# Reading an antibody interface with the SurA PpiC domain

The target is the PpiC domain of the chaperone SurA from Shewanella sp.: DVEYQIGHILIDVPNNPNSEQLEASSKRANAVLERLKSGEDFRRTAIASSSGPKALEGGIWDYMNINEMPTLFAEVINGAKKGDIIGPIKSGAGFHIIKIMD

The starting binder is an antibody Fv: VH: QVQLVQSGAEVKKPGSSVKVSCKASGYTFTDSVINWVRQAPGQGLEWMGRILVNKGSTDYNGKFKGRVTITADKSTSTAYMELSSLRSEDTAVYYCARLSAVNPEDHYWGQGTLVTVSS VL: DIVMTQTPLSLPVTPGEPASISCRSSKSLLGPFGIILLYWYLQKPGQSPQLLIYQVSDRFSGVPDRFSGSGSGTDFTLKISRVEAEDVGVYYCAQLQFLPLTFGGGTKVEIK

Positions are numbered sequentially along each chain. All structures and binding outcomes here are predictions, with no experimental measurements behind them.

The site centers on a helical stretch of the target, T71 to N78. In the starting model, the heavy-chain loops hydrogen-bond to target E75 and N78, largely through their backbone. The light chain hydrogen-bonds to target T71 and reaches a neighboring surface that includes target H8, W61 and H96. This design is the first running best.

## Trial 1: light-chain I to F at position 35 and F to R at position 98

The pair is computed to be favorable, and both substitutions enter the running best. Light-chain I35 touches only target H96, whereas F35 also reaches M69, L72, I89 and S91, suggesting that the ring fills a largely hydrophobic space. Light-chain position 98 makes only glancing contacts before and after. The contacts point to the new ring, but neither substitution is tested alone.

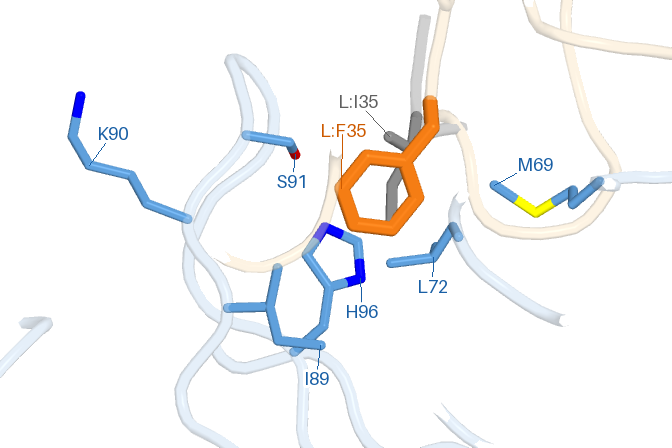
Light-chain I to F at position 35 near target M69, L72 and H96, with the old side chain gray, the new one orange and target residues blue. Dashes in these pictures mark polar contacts in a single prediction; a bond that most other predictions lack is treated as absent in the text.

## Trial 2: heavy-chain S to R at position 100; light-chain F to T at position 33

These substitutions are computed to be unfavorable and are dropped. Heavy-chain R100 replaces a hydrogen bond to target E75 with a salt bridge. Light-chain T33 keeps target H8, W61 and M69 but loses I6, M64 and I98. The lost hydrophobic packing may outweigh the new charge pair.

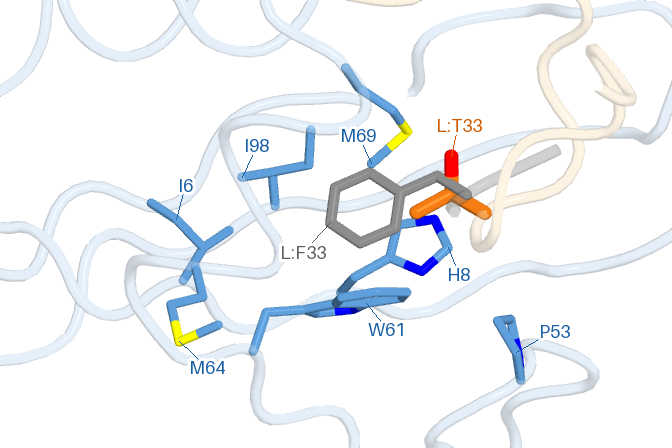
Light-chain F to T at position 33, with target I6, H8, W61 and M64.

## Trial 3: heavy-chain S to R at position 100 and V to I at position 102; light-chain F to I at position 35 and Q to E at position 97

The running best stays, as this set is computed to be strongly unfavorable. Light-chain I35 gives up target M69, L72 and I89, and light-chain E97 trades a hydrogen bond to the target E68 backbone for contact with P70. Heavy-chain R100 again pairs with target E75, while heavy-chain I102 preserves the backbone bond to it. Removing the ring is one plausible cost.

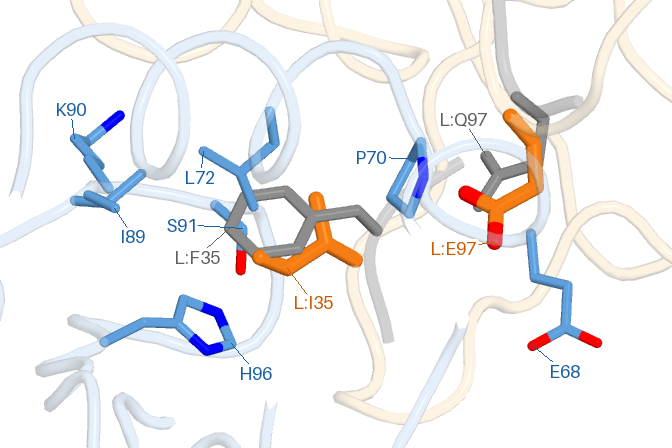
Light-chain F to I at position 35 and Q to E at position 97, with target E68, P70 and L72.

## Trial 4: heavy-chain S to V at position 32 and A to V at position 101; light-chain L to F at position 96 and R to Y at position 98

The combination is computed to be unfavorable and is set aside. Light-chain Y98 lies against target M69 and P70, and light-chain F96 retains its backbone bond to T71. However, the binder shifts: heavy-chain positions 30 to 32 lose their backbone bonds to target N78, and heavy-chain V101 loses its bond to E75. Extra bulk may unseat these loops.

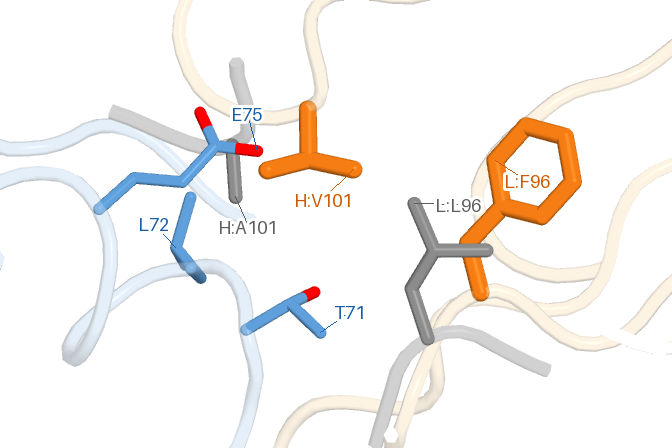
Heavy-chain A to V at position 101 and light-chain L to F at position 96, with target T71, L72 and E75.

## Trial 5: heavy-chain S to F at position 32; light-chain L to F at position 96, L to V at position 99 and L to W at position 101

Computed to be strongly unfavorable, this set is discarded. Light-chain W101 gains a hydrogen bond to target T71, and light-chain F96 bonds there through its backbone. Against that, heavy-chain F32 loses the backbone bond to target N78, and light-chain V99 leaves target P70. Three large rings may be hard to accommodate along the helix.

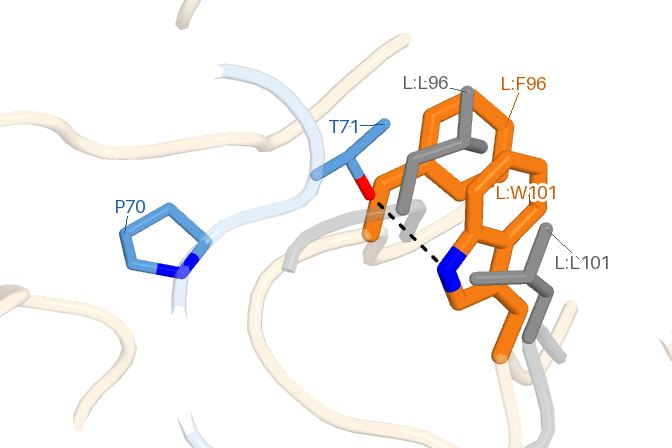
Light-chain L to F at position 96 and L to W at position 101, with target P70 and T71.

## Trial 6: light-chain F to W at position 33 and L to Y at position 99

Together these are computed to be favorable, and both are carried forward. Light-chain W33 keeps target H8, W61 and M64 while exchanging I6, M69 and I98 for P70 and F73. Light-chain Y99 rests on target T71 instead of P70. Elsewhere, heavy-chain R50 and D59 engage target N67. The broad indole plausibly suits this ring-rich patch, though the gain belongs to the pair.

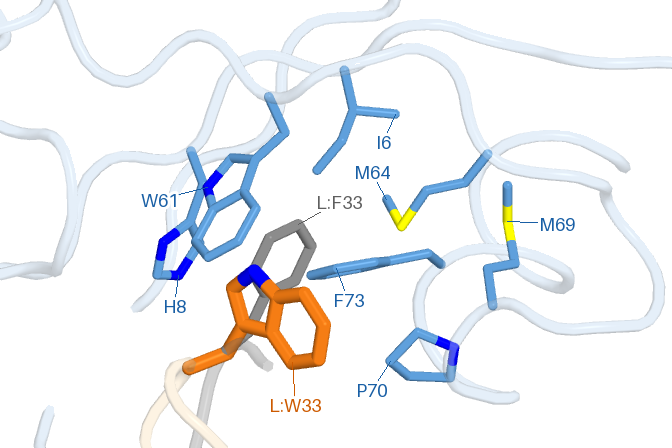
Light-chain F to W at position 33, with target H8, W61, P70 and F73.

## Trial 7: heavy-chain S to G at position 100; light-chain F to L at position 35, L to Y at position 37 and L to K at position 96

This variant is computed to be strongly unfavorable and is not kept. Light-chain L35 retains target H96 but loses P70, L72 and F73, and heavy-chain G100 lacks the hydroxyl that bonds to target E75. Light-chain Y37 picks up target L72 and light-chain K96 keeps its backbone bond to T71, apparently without making up the difference.

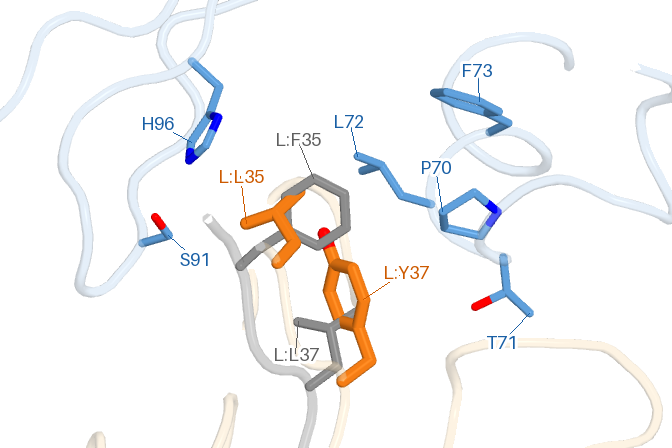
Light-chain F to L at position 35 and L to Y at position 37, with target L72, F73 and H96.

## Trial 8: heavy-chain L to Y at position 52; light-chain Y to L at position 99

The result is computed to be strongly unfavorable, leaving the running best in place. Heavy-chain Y52 keeps target N78 but loses I66, and light-chain L99 moves from target T71 to N67. The binder repositions, and heavy-chain T30, D31 and S32 all lose their backbone bonds to target N78. Tyrosine may be too large for the space leucine occupies.

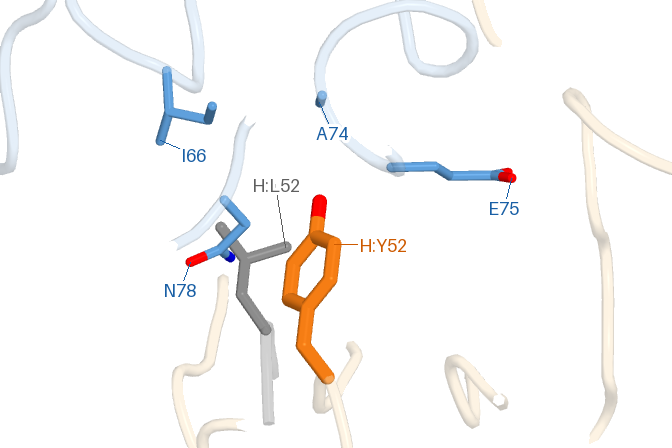
Heavy-chain L to Y at position 52, with target I66 and N78.

## Trial 9: heavy-chain S to Q at position 57; light-chain Q to S at position 97

The effect is computed to be roughly neutral, so the running best stands. Heavy-chain position 57 remains at the fringe of the site. Light-chain S97 keeps the backbone-to-backbone bond with target T71, which needs no glutamine side chain. Target E75 loses heavy-chain S100 but gains a salt bridge with heavy-chain R98, possibly an even exchange.

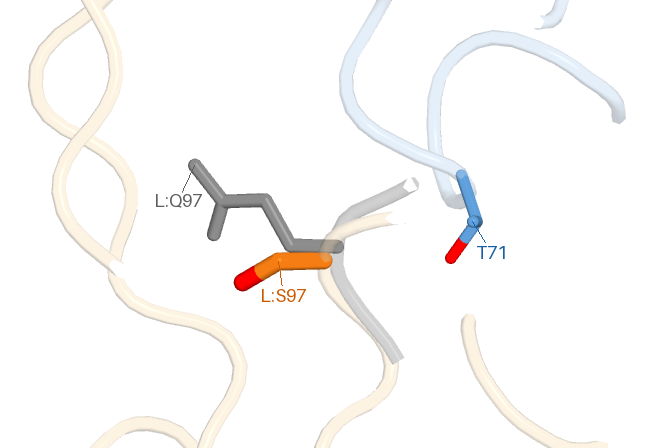
Light-chain Q to S at position 97, with target T71.

## Trial 10: light-chain L to G at position 37 and Y to T at position 99

Shrinking both side chains is computed to be unfavorable, and neither change is kept. Light-chain T99 loses the tyrosine's packing against target T71, and light-chain G37 gives up a marginal contact there. Hydrogen bonds from light-chain Q55 and R98 to the target backbone also disappear, so the larger residues may help position their neighbors.

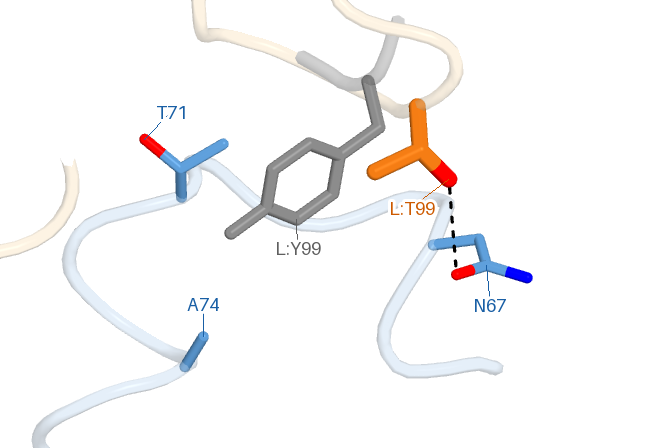
Light-chain Y to T at position 99, with target N67, T71 and A74.

## Trial 11: heavy-chain V to A at position 102; light-chain L to S at position 37

This pair is computed to be strongly unfavorable and is dropped. Heavy-chain V102 contacts target I89 and E75 and bonds to E75 through its backbone, whereas alanine contacts only L72. Heavy-chain A101 also loses its bond to target E75, and heavy-chain D106 comes near that glutamate, where like charges probably repel. Light-chain S37 makes no lasting contact.

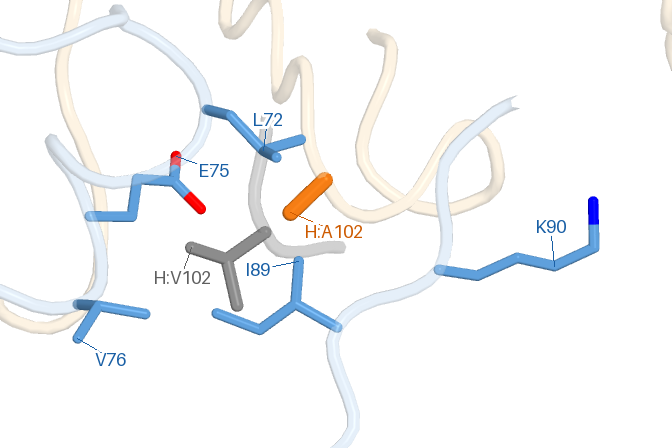
Heavy-chain V to A at position 102, with target L72, E75 and I89.

## Trial 12: heavy-chain L to F at position 52 and S to T at position 100; light-chain F to V at position 35 and Q to E at position 97

Nothing carries forward from this set, which is computed to be strongly unfavorable. Light-chain V35 touches only target S91, abandoning the ring's partners, and light-chain E97 loses its bonds to target T71. Heavy-chain T100 no longer bonds to target E75, although heavy-chain F52 adds contact with A74. Losses in both packing and hydrogen bonding probably contribute.

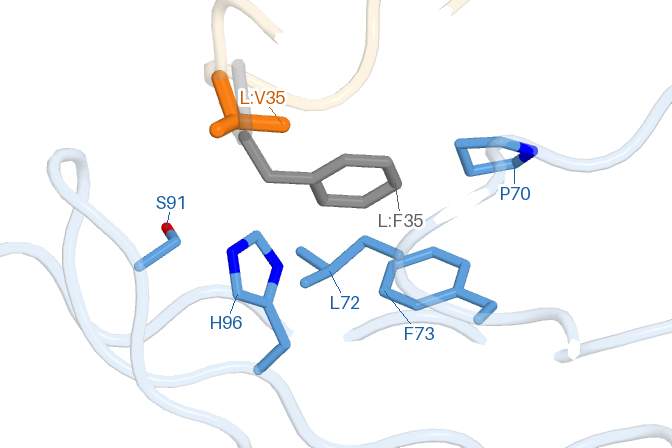
Light-chain F to V at position 35, with target L72, F73, S91 and H96.

## Trial 13: heavy-chain T to E at position 30 and L to F at position 52; light-chain G to L at position 34 and F to L at position 35

These changes are computed to be strongly unfavorable and are discarded. Heavy-chain positions 30 to 32 lose their backbone bonds to target N78, and heavy-chain F52 leaves target I66 for A74 and E75. Light-chain L34 trades a backbone bond to target S91 for contact with P53, while light-chain L35 misses target P70 and F73. Both ends of the interface appear to suffer.

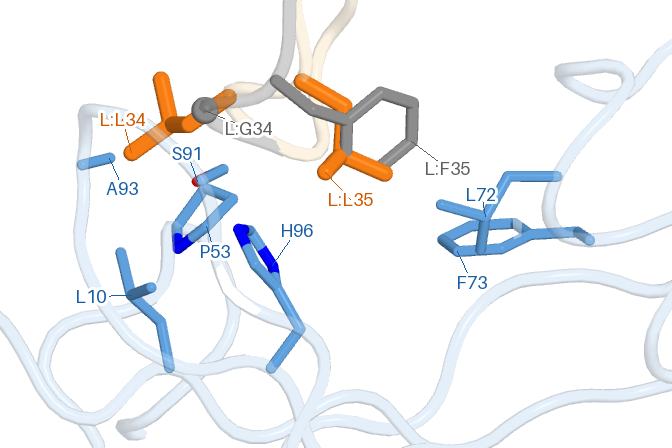
Light-chain F to L at position 35 and G to L at position 34, with target P53, F73 and H96.

## Trial 14: heavy-chain V to T at position 102; light-chain R to M at position 98

The pair is computed to be about neutral, and the running best is unchanged. Heavy-chain T102, shaped much like valine, preserves the contacts with target E75 and I89 and adds a hydrogen bond to E75. Light-chain M98 swaps a bond to the target E68 backbone for packing against M69 and P70. Keeping a branched side chain at heavy-chain position 102 may explain the tolerance.

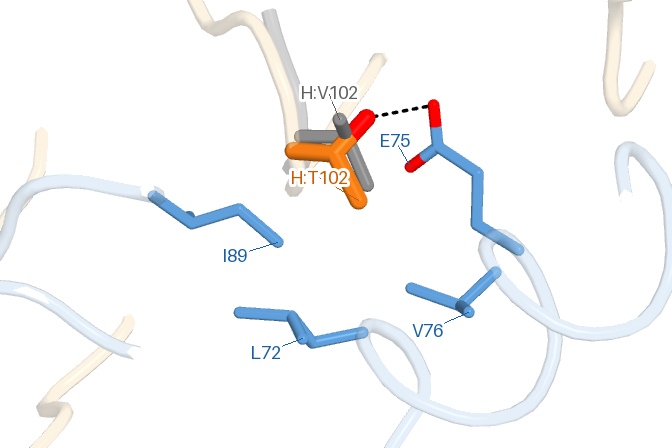
Heavy-chain V to T at position 102, with target L72, E75 and I89.

## Trial 15: heavy-chain V to I at position 33, V to I at position 53 and S to N at position 57; light-chain L to Q at position 37

This set is computed to be favorable, and all four substitutions join the running best. Heavy-chain I33 sits against target E75 as valine does. Heavy-chain I53 and N57 and light-chain Q37 only graze the target, and some hydrogen bonds are lost, including that from heavy-chain position 53 to target N78. The contacts do not explain the gain.

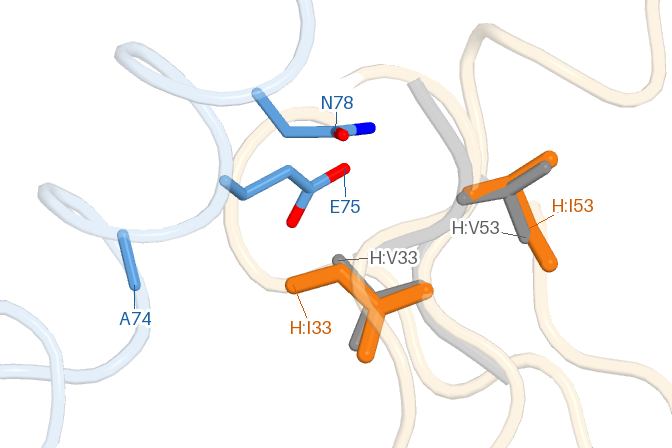
Heavy-chain V to I at positions 33 and 53, with target A74, E75 and N78.

## Trial 16: light-chain Q to R at position 97 and Y to F at position 99

Computed to be strongly unfavorable, the pair is left behind. Light-chain R97 forms a salt bridge with target E68 but loses the backbone bond to T71. Light-chain F99 also leaves target T71, moving to P70, and heavy-chain R50 loses target N67. The new charge pair seems a poor replacement for the hold on the helix.

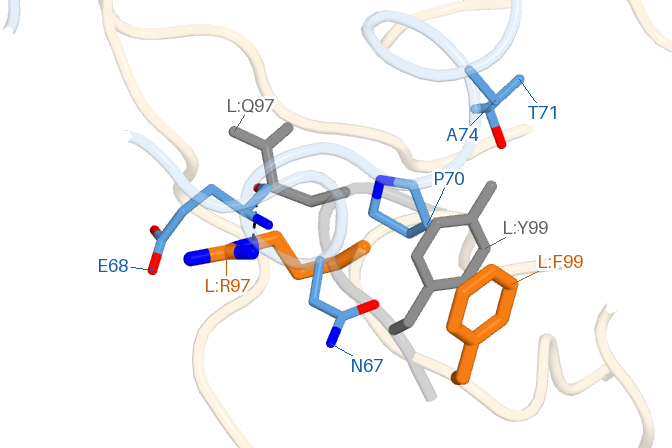
Light-chain Q to R at position 97 and Y to F at position 99, with target E68, P70 and T71.

## Trial 17: heavy-chain T to A at position 30, I to V at position 53 and D to E at position 59; light-chain G to Y at position 34

The combination is computed to be unfavorable and is not adopted. Heavy-chain A30 loses its backbone bond to target N78, though heavy-chain D31 regains one. Heavy-chain V53 and E59 keep the same partners, and light-chain Y34 gains target L10, P53 and a backbone bond to S91. These contacts offer no clear reason for the decline.

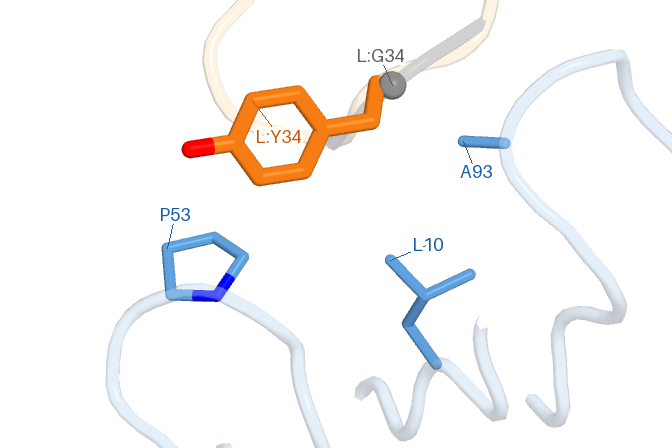
Light-chain G to Y at position 34, with target L10, P53 and A93.

## Trial 18: heavy-chain L to N at position 52, D to A at position 59 and S to G at position 100; light-chain F to T at position 35

This variant is computed to be strongly unfavorable and is dropped. It replaces heavy-chain side chains that meet target I66, N67, E75 and N78, along with the light-chain ring against target L72 and F73. The binder cannot be placed reliably, perhaps because so many supports go at once, so its new contacts are unknown.

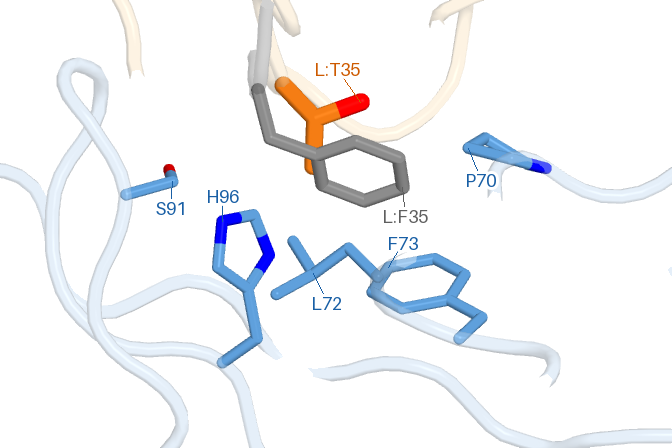
Light-chain F to T at position 35, with target P70, L72, F73 and H96.

## The final design

The overall best comes from trial 15 and also carries the substitutions from trials 1 and 6. It is computed to be far more favorable than the start, and its interface is modelled with confidence.

Final sequence: VH: QVQLVQSGAEVKKPGSSVKVSCKASGYTFTDSIINWVRQAPGQGLEWMGRILINKGNTDYNGKFKGRVTITADKSTSTAYMELSSLRSEDTAVYYCARLSAVNPEDHYWGQGTLVTVSS VL: DIVMTQTPLSLPVTPGEPASISCRSSKSLLGPWGFIQLYWYLQKPGQSPQLLIYQVSDRFSGVPDRFSGSGSGTDFTLKISRVEAEDVGVYYCAQLQRYPLTFGGGTKVEIK

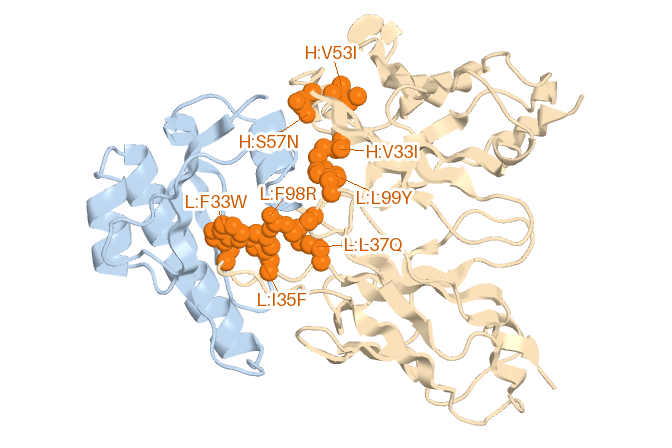
The final complex, with the target pale blue, the binder pale orange and side chains that differ from the start as orange spheres.

## What this target wants from a binder

The predictions favor two light-chain aromatics: W33 against target H8, W61, M64, P70 and F73, and F35 against target P70, L72, F73 and H96. Every variant that replaces light-chain F35 is computed to be strongly unfavorable, although each carries other changes. At target T71, the favored arrangement combines backbone bonds from light-chain positions 96 and 97 with packing from light-chain Y99.

On the heavy chain, the predictions favor compact residues around target E75: S100 with its hydroxyl, A101, and a branched valine or threonine at position 102. Target N78 is best served by backbone bonds from heavy-chain T30, S32, N54 and K55, with heavy-chain L52 spanning target I66 and N78.

The patterns to avoid, all inferred from combined substitutions, are added bulk at heavy-chain positions 32 and 52, smaller replacements for the light-chain aromatics at positions 33, 35 and 99, and charge at heavy-chain position 100 or light-chain position 97. In these models, a new salt bridge does not make up for lost aromatic packing or lost backbone bonds to the helix.